# Shaping a minibinder against ribosomal protein uL22

Our target is the large ribosomal subunit protein uL22, from Planctomycetota.

Here is the target sequence: MKINTKRFNQAAKAAGLGSQELGAVLPKPDGAGQKHDVLAERKVRNWMEGRFHPKPKAVEIAAMAQALGVTVPSIVRFTSMHRFARSSDRKSGLMVELIRGKSVDDARHLLAFSPRRAAKMVNKVLGAAIADAEAAQADTRRLYVSEATADAGVIIKRFQPKDRGRAHPIQKKTSHITVSVEERA

And here is the starting binder: SRRELLRRWRLVRRAFPSLLQRLRRRGRNSKGRRRIRRLLRDLRRMFRSYKRRFARKLREAAQ

The two are predicted to dock like this:
Amino acid sequence: MKINTKRFNQAAKAAGLGSQELGAVLPKPDGAGQKHDVLAERKVRNWMEGRFHPKPKAVEIAAMAQALGVTVPSIVRFTSMHRFARSSDRKSGLMVELIRGKSVDDARHLLAFSPRRAAKMVNKVLGAAIADAEAAQADTRRLYVSEATADAGVIIKRFQPKDRGRAHPIQKKTSHITVSVEERA
Amino acid sequence: SRRELLRRWRLVRRAFPSLLQRLRRRGRNSKGRRRIRRLLRDLRRMFRSYKRRFARKLREAAQ
Repeated sequence: MKINTKRFNQAAKAAGLGSQELGAVLPKPDGAGQKHDVLAERKVRNWMEGRFHPKPKAVEIAAMAQALGVTVPSIVRFTSMHRFARSSDRKSGLMVELIRGKSVDDARHLLAFSPRRAAKMVNKVLGAAIADAEAAQADTRRLYVSEATADAGVIIKRFQPKDRGRAHPIQKKTSHITVSVEERA
Repeated sequence: SRRELLRRWRLVRRAFPSLLQRLRRRGRNSKGRRRIRRLLRDLRRMFRSYKRRFARKLREAAQ
């Protein structure tokens, strides 16, 4: 899961908590000193600014959500990616365009109605994102597809053997399918 | 069930024409007109396929 920067900052503003206060609620190792507190505040500041270095851990997000008085699903998005899909970005692109902005229920129905490979690939990616959201106890009725993209992947170079010992290069297009779900406001 | 089929059909009838219109607008203002024309052709083919499959399922449910 990834912090939804807009929702996180909205919750922080509503609670009147800044990076210092939220940094203080992050888990501390036994014997951690003042250096840990400075690093914790810096991490939260980065996350508030949309920089995820270091990547937020689930326990850190849960601690911040508790301090903010909100649920974890309300301040995160659940993203799944399938890299090197054996489909062009054009074929997968139509499927992701179809589901973008739809409720997860509507998106699943639109994809499941088609037996096409591109629809099956997108449905797997969507299903993984929904499963992550359900594991974090998101309200499935409020989940919608907030991001859906199919980007051109690397071209995989292959050689097809030919008679008389000469190989011909072939190129196989791949795509990266990304789907994110989040709770509606 | 017949109710579920009709609900899914209403979803399809709304979603496909909406996407068609968005792609047509992009094609008017884009250097990628050839790519957009190909996308529109593919999308129309998909929509016809969904219509045929839904019509068949609806007839089967009426028997």

Every structure and every effect on binding that we discuss is a computed prediction, not a measurement.

## 1. E4D and L23Y

We begin with replacements in the binder's first helix, E4D and L23Y. E4 only grazes the target's H109, and L23 just reaches the target's L94.

This variant is a poorer predicted binder, so the starting design remains our parent sequence, the one we build on. Y23 rests against target L94 and E97 and hydrogen-bonds to E97, but D4 has no lasting partner, and binder R7 loses its salt bridge to target D105. Notice that a new hydrogen bond need not improve the whole interface.

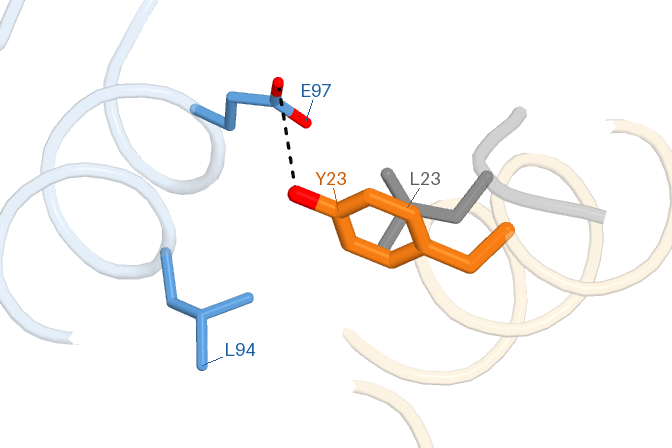
L23Y beside target L94 and E97, with the old side chain in gray, the new one in orange and target residues in blue. Each close-up shows one of several predicted models, with close polar atoms joined by dashes; the discussion ignores those that don't recur across predictions.

## 2. L19F and F54A

Next come L19F and F54A. L19, in the first helix, lies against target E97 and L98, while F54, in the second, brushes target F113.

The pair is predicted to be severely damaging, and we keep the parent sequence. The binder cannot be placed reliably, so we have no new contacts to read. Perhaps a rigid ring does not fit where leucine does, though removing F54 may also matter.

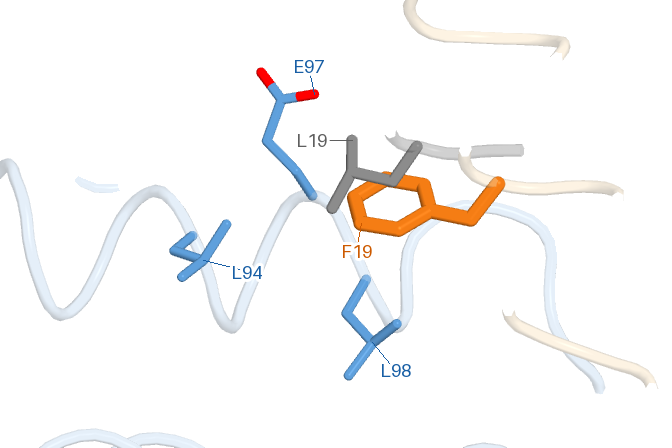
L19F with target L94, E97 and L98.

## 3. V12W and L19R

Now take V12W with L19R. In the first helix, V12 lightly touches target L110, and L19 sits on target E97 and L98.

Here we get a far poorer predicted binder, with no trustworthy arrangement of the complex. You might expect arginine to pair with E97, but burying its charge beside L98 could be costly, and tryptophan may crowd L110.

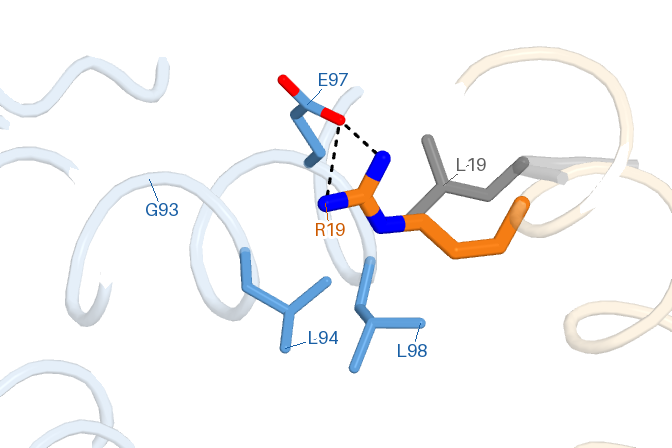
L19R among target G93, L94, E97 and L98.

## 4. R8H and L11M

What about R8H and L11M, both in the first helix? R8 lies along target H109 and F113, and L11 against target D106 and L110.

These replacements are predicted to be tolerated, with no clear gain, so neither goes forward. H8 hydrogen-bonds to H109 but leaves F113. M11 keeps leucine's partners and adds target K102, while binder A15 loses L110. Methionine, flexible and nonpolar, seems a reasonable stand-in here.

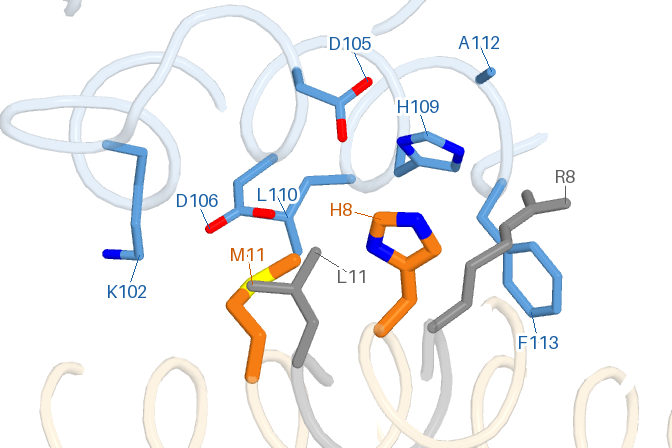
L11M and R8H near target K102, D106, H109, L110 and F113.

## 5. L39Q and S49E

Let's move to the second helix for L39Q and S49E. L39 leans on target R90 and L94, whereas S49 makes no consistent contact.

The result is a better predicted binder, and it becomes the parent sequence. E49 forms a salt bridge with target R116, Q39 only skims L94, and binder R7 loses its bridge to target D105. The new charge pair plausibly outweighs those losses, although we cannot separate the two replacements.

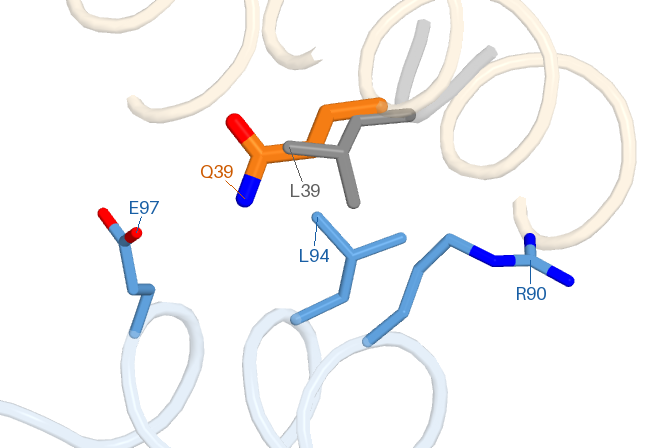
L39Q next to target R90, L94 and E97.

## 6. L19F and R38F

On this new background we try L19F with R38F. L19 contacts target E97 and L98, and R38, in the second helix, holds its positive charge close to that of target R90.

Together they are predicted to be highly damaging, and no dependable binding geometry emerges. Any relief of charge repulsion is evidently not enough. Since both variants containing L19F behave this way, suspicion falls on that ring.

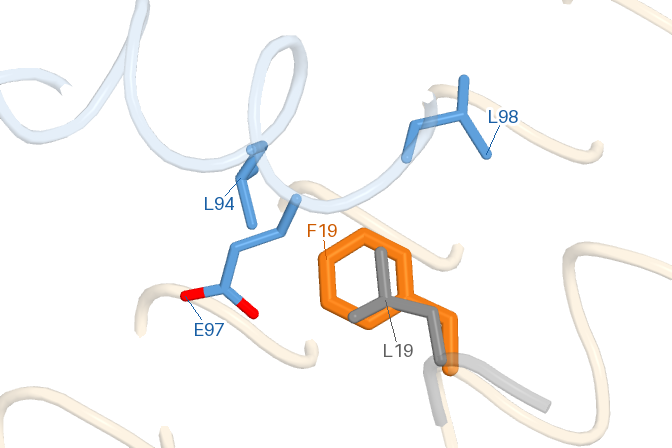
L19F shown against target L94, E97 and L98.

## 7. L11A and K57R

Here L11A shortens the side chain that meets target D106 and L110. Alongside it, K57R changes a second-helix residue at the edge of target F113.

We obtain a poorer predicted binder. A11 still touches D106 but no longer L110, and R57 finds no stable partner. Elsewhere, binder L5 and F54 settle onto F113 and binder R14 bridges to D106, apparently too little to make up for the missing nonpolar contact.

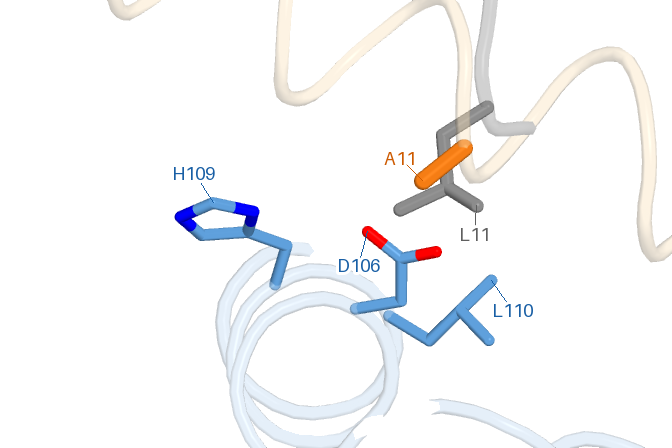
L11A with target D106, H109 and L110.

## 8. L11N and L19Y

Now two leucines change together, through L11N and L19Y. The first covers target D106 and L110, the second target E97 and L98.

This combination is predicted to be strongly damaging. Both new residues keep the old partners, and N11 even hydrogen-bonds to the D106 backbone, although binder R53 loses its bond to the backbone of target F113. The contacts hardly explain so large a drop; burying polar groups against leucines may be the hidden cost.

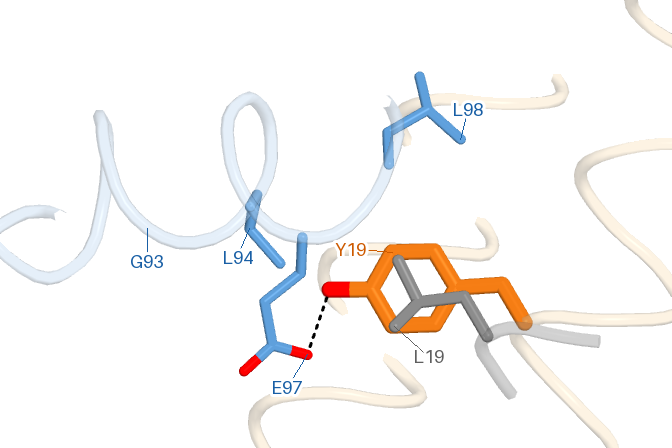
L19Y beside target G93, L94, E97 and L98.

## 9. F16L and E49D

Consider F16L and E49D. F16, in the first helix, presses on target L98, and E49 makes the salt bridge with target R116.

The variant is a much poorer predicted binder. L16 still meets L98, but D49 loses the bridge, and new contacts from binder R35 and Q39 to target R90 do not compensate. Aspartate, one carbon shorter, probably lacks the reach, while leucine may cover less surface than phenylalanine.

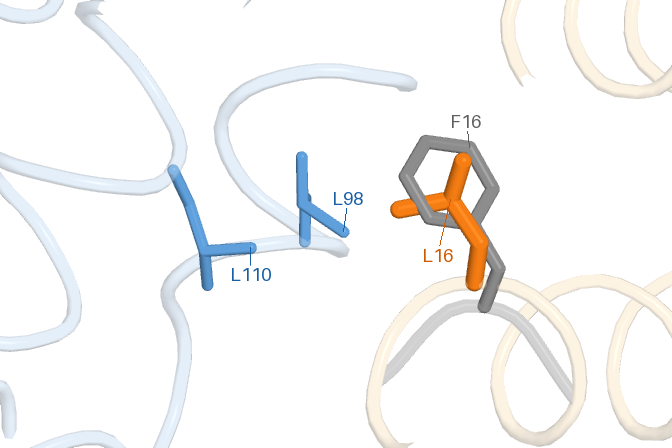
F16L near target L98 and L110.

## 10. R22I and Q39Y

Our next pair is R22I and Q39Y. From the first helix, R22 hydrogen-bonds to the backbone of target E97; Q39 has only a glancing contact with target L94.

These are predicted to be very damaging. Y39 lies against target R90 and L94, but I22 makes no persistent contact. An isoleucine side chain cannot donate a hydrogen bond, which may account for the loss, though tyrosine's bulk could contribute.

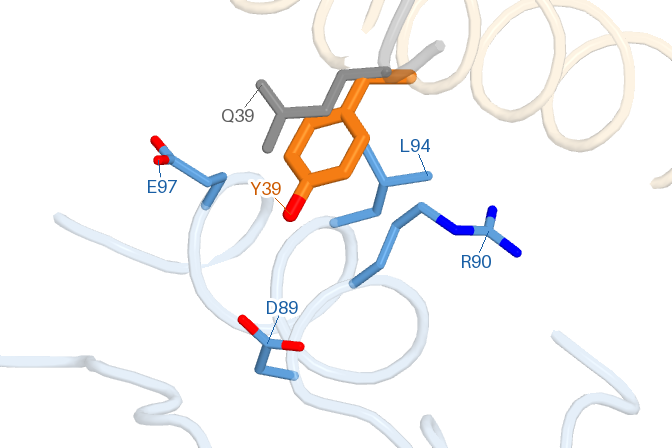
Q39Y with target D89, R90, L94 and E97.

## 11. A15I and L19M

A15I and L19M sit one turn apart in the first helix. A15 touches target L110, and L19 touches target E97 and L98.

A far poorer predicted binder results. I15 meets target L98 and K102, and M19 trades L98 for target L94. Binder L11, V12 and R22 lose their holds on target L110, F113 and E97, respectively. Salt bridges form at target D105 and D106, but binder E4 also approaches the like-charged D106. Such widespread changes suggest that the helix shifts, perhaps pushed by isoleucine.

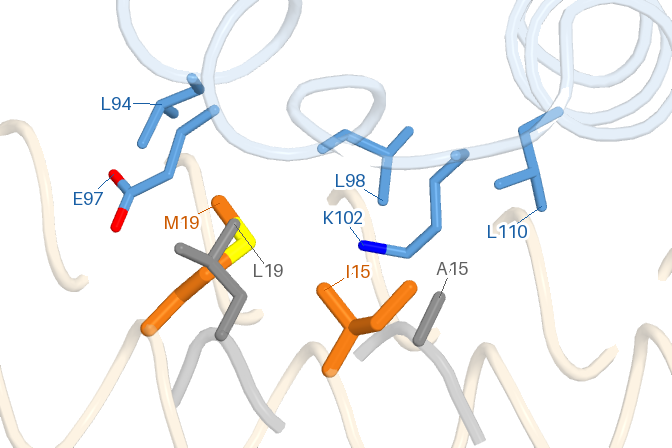
L19M and A15I among target L94, E97, L98, K102 and L110.

## 12. R8K and L19M

This time L19M comes with R8K. R8 hydrogen-bonds to target H109 and lies across both it and target F113; L19 rests on target E97 and L98.

The replacements are predicted to be heavily damaging. K8 retains only the packing against H109. M19 adds target L94, but binder V12, A15 and F16 let go of target F113, L110 and L98, respectively. New salt bridges from binder R7 and R22 seem a weak substitute for that nonpolar fit.

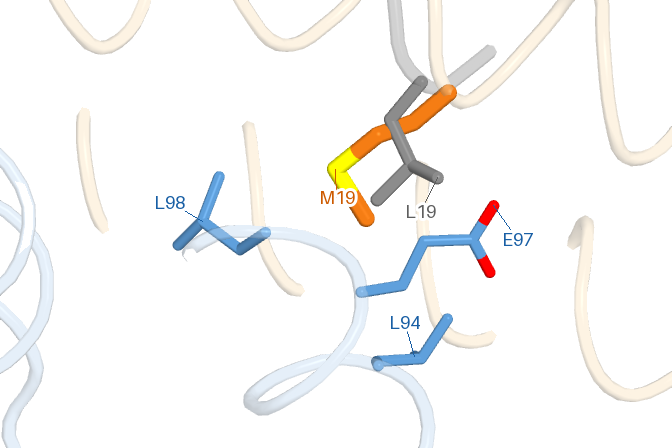
L19M beside target L94, E97 and L98.

## 13. L11I and L23A

Now we try L11I with L23A. L11 sits against target D106 and L110, while L23 just brushes target L94 and E97.

This one is a poorer predicted binder. I11 keeps its partners and adds target H109, but A23 falls out of contact, and binder R22 loses its backbone bond to E97. Even with extra packing elsewhere on L94 and L110, that loosening may matter, as may isoleucine's different branching.

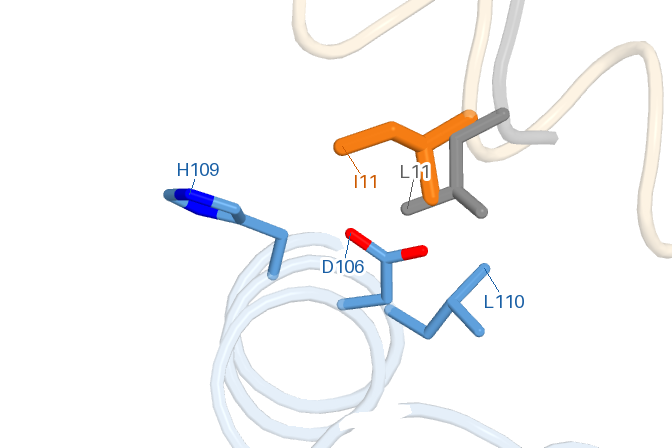
L11I next to target D106, H109 and L110.

## 14. L11K and Q39S

With L11K, a positive charge replaces the leucine facing target D106 and L110. Q39S, meanwhile, shortens a residue that grazes target L94.

The pair is predicted to be damaging. K11 forms a salt bridge with D106 but gives up L110, and S39 only skims target R90 and L94. Although binder V12 picks up L110, position 11 seems better served by a nonpolar side chain.

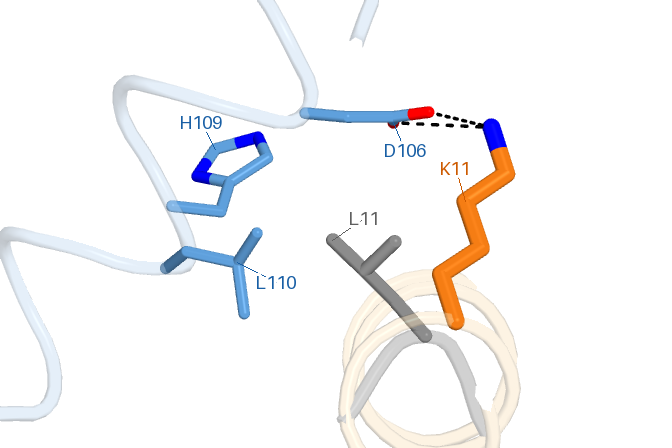
L11K facing target D106, H109 and L110.

## 15. L19H and E49I

Next, L19H changes the residue on target E97 and L98, and E49I changes the partner of target R116.

We are left with a much poorer predicted binder, whose position on the target is uncertain. Isoleucine cannot form a salt bridge, and histidine brings a polar ring to a leucine site, so either could be responsible.

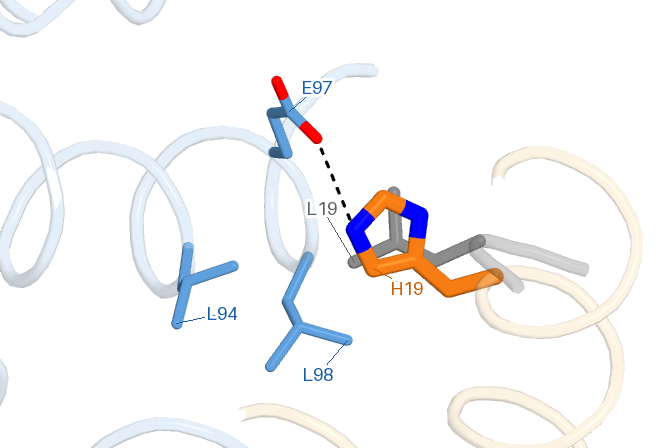
L19H with target L94, E97 and L98.

## 16. R8I and R53E

R8I and R53E replace an arginine in each helix. Both arginines lie against target F113; R8 also contacts and hydrogen-bonds to target H109, and R53 bonds to the F113 backbone.

This combination is predicted to be advantageous, and both replacements enter the parent sequence. Those hydrogen bonds disappear, yet I8 covers H109 and F113, E53 stays on F113, and binder L5 takes over from V12 there. Nonpolar packing may suit this ring, or reducing the binder's large positive charge may help; we cannot tell which.

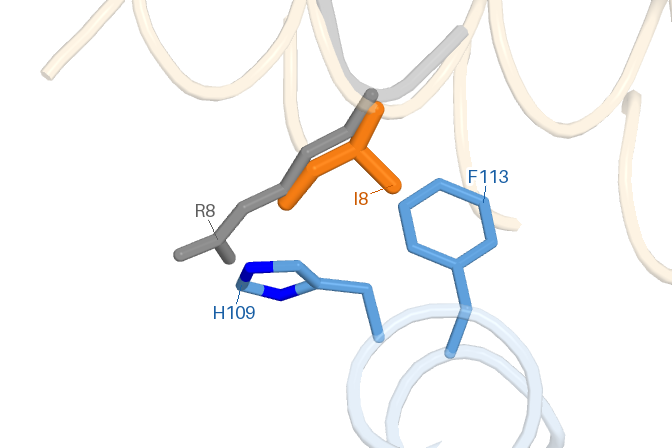
R8I beside target H109 and F113.

## 17. A15M and Y50S

Now take A15M and Y50S. A15 touches target L110. Y50, in the second helix, nestles against target L110, F113 and S114 and hydrogen-bonds to the L110 backbone.

The variant is a far poorer predicted binder, with no reliable placement, so the parent sequence stands. Serine probably can neither fill the ring's space nor reach that backbone, and methionine may be too large for position 15.

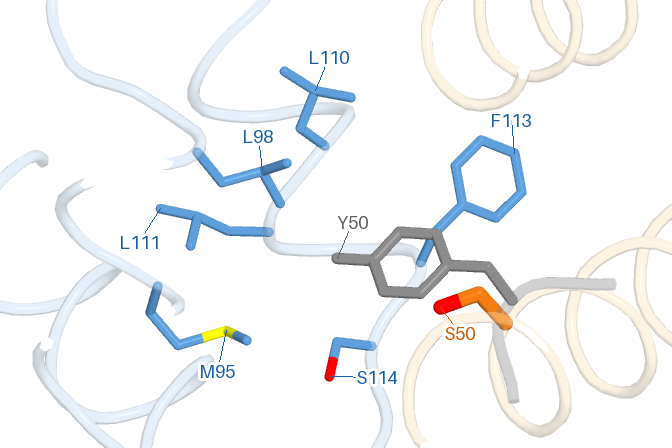
Y50S among target M95, L98, L110, L111, F113 and S114.

## What this target wants

The best design overall is variant 16, which carries R8I, L39Q, S49E and R53E. It is a far better predicted binder than the start, with a confidently modelled interface.

Here is its sequence: SRRELLRIWRLVRRAFPSLLQRLRRRGRNSKGRRRIRRQLRDLRRMFREYKREFARKLREAAQ

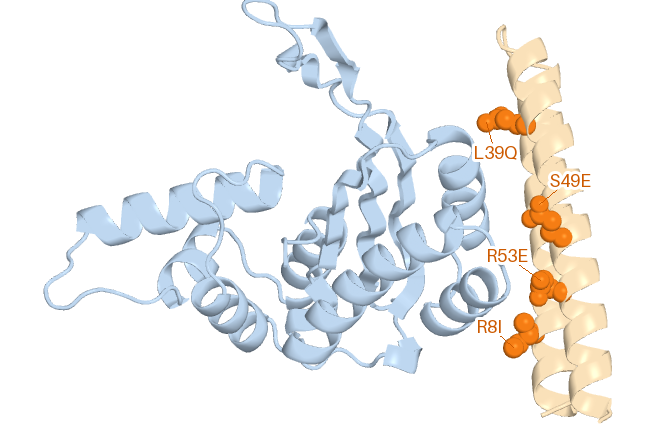
The whole final complex, with the target in pale blue, the binder in pale orange and side chains that differ from the start as orange spheres.

So what do we take away? Replacements always come in pairs here, so lessons about single positions are inferences. The predictions favor two helices covering the target's nonpolar strip of L94, M95, L98, L110 and F113. On the binder, that means isoleucine at 8, leucine or methionine at 11, a small alanine at 15, phenylalanine at 16, leucine at 19 and tyrosine at 50, supported by L5, M46 and F54.

Around that core, they favor polar side chains with enough reach: binder R22 and R26 for target E97, binder D42 for target R90, and binder E49 for target R116.

They disfavor enlarging A15, shortening E49 or Y50, and making position 11 small or polar. Above all, they favor keeping L19, since every variant that replaces it, whether with an aromatic, charged or flexible side chain, is a far poorer predicted binder.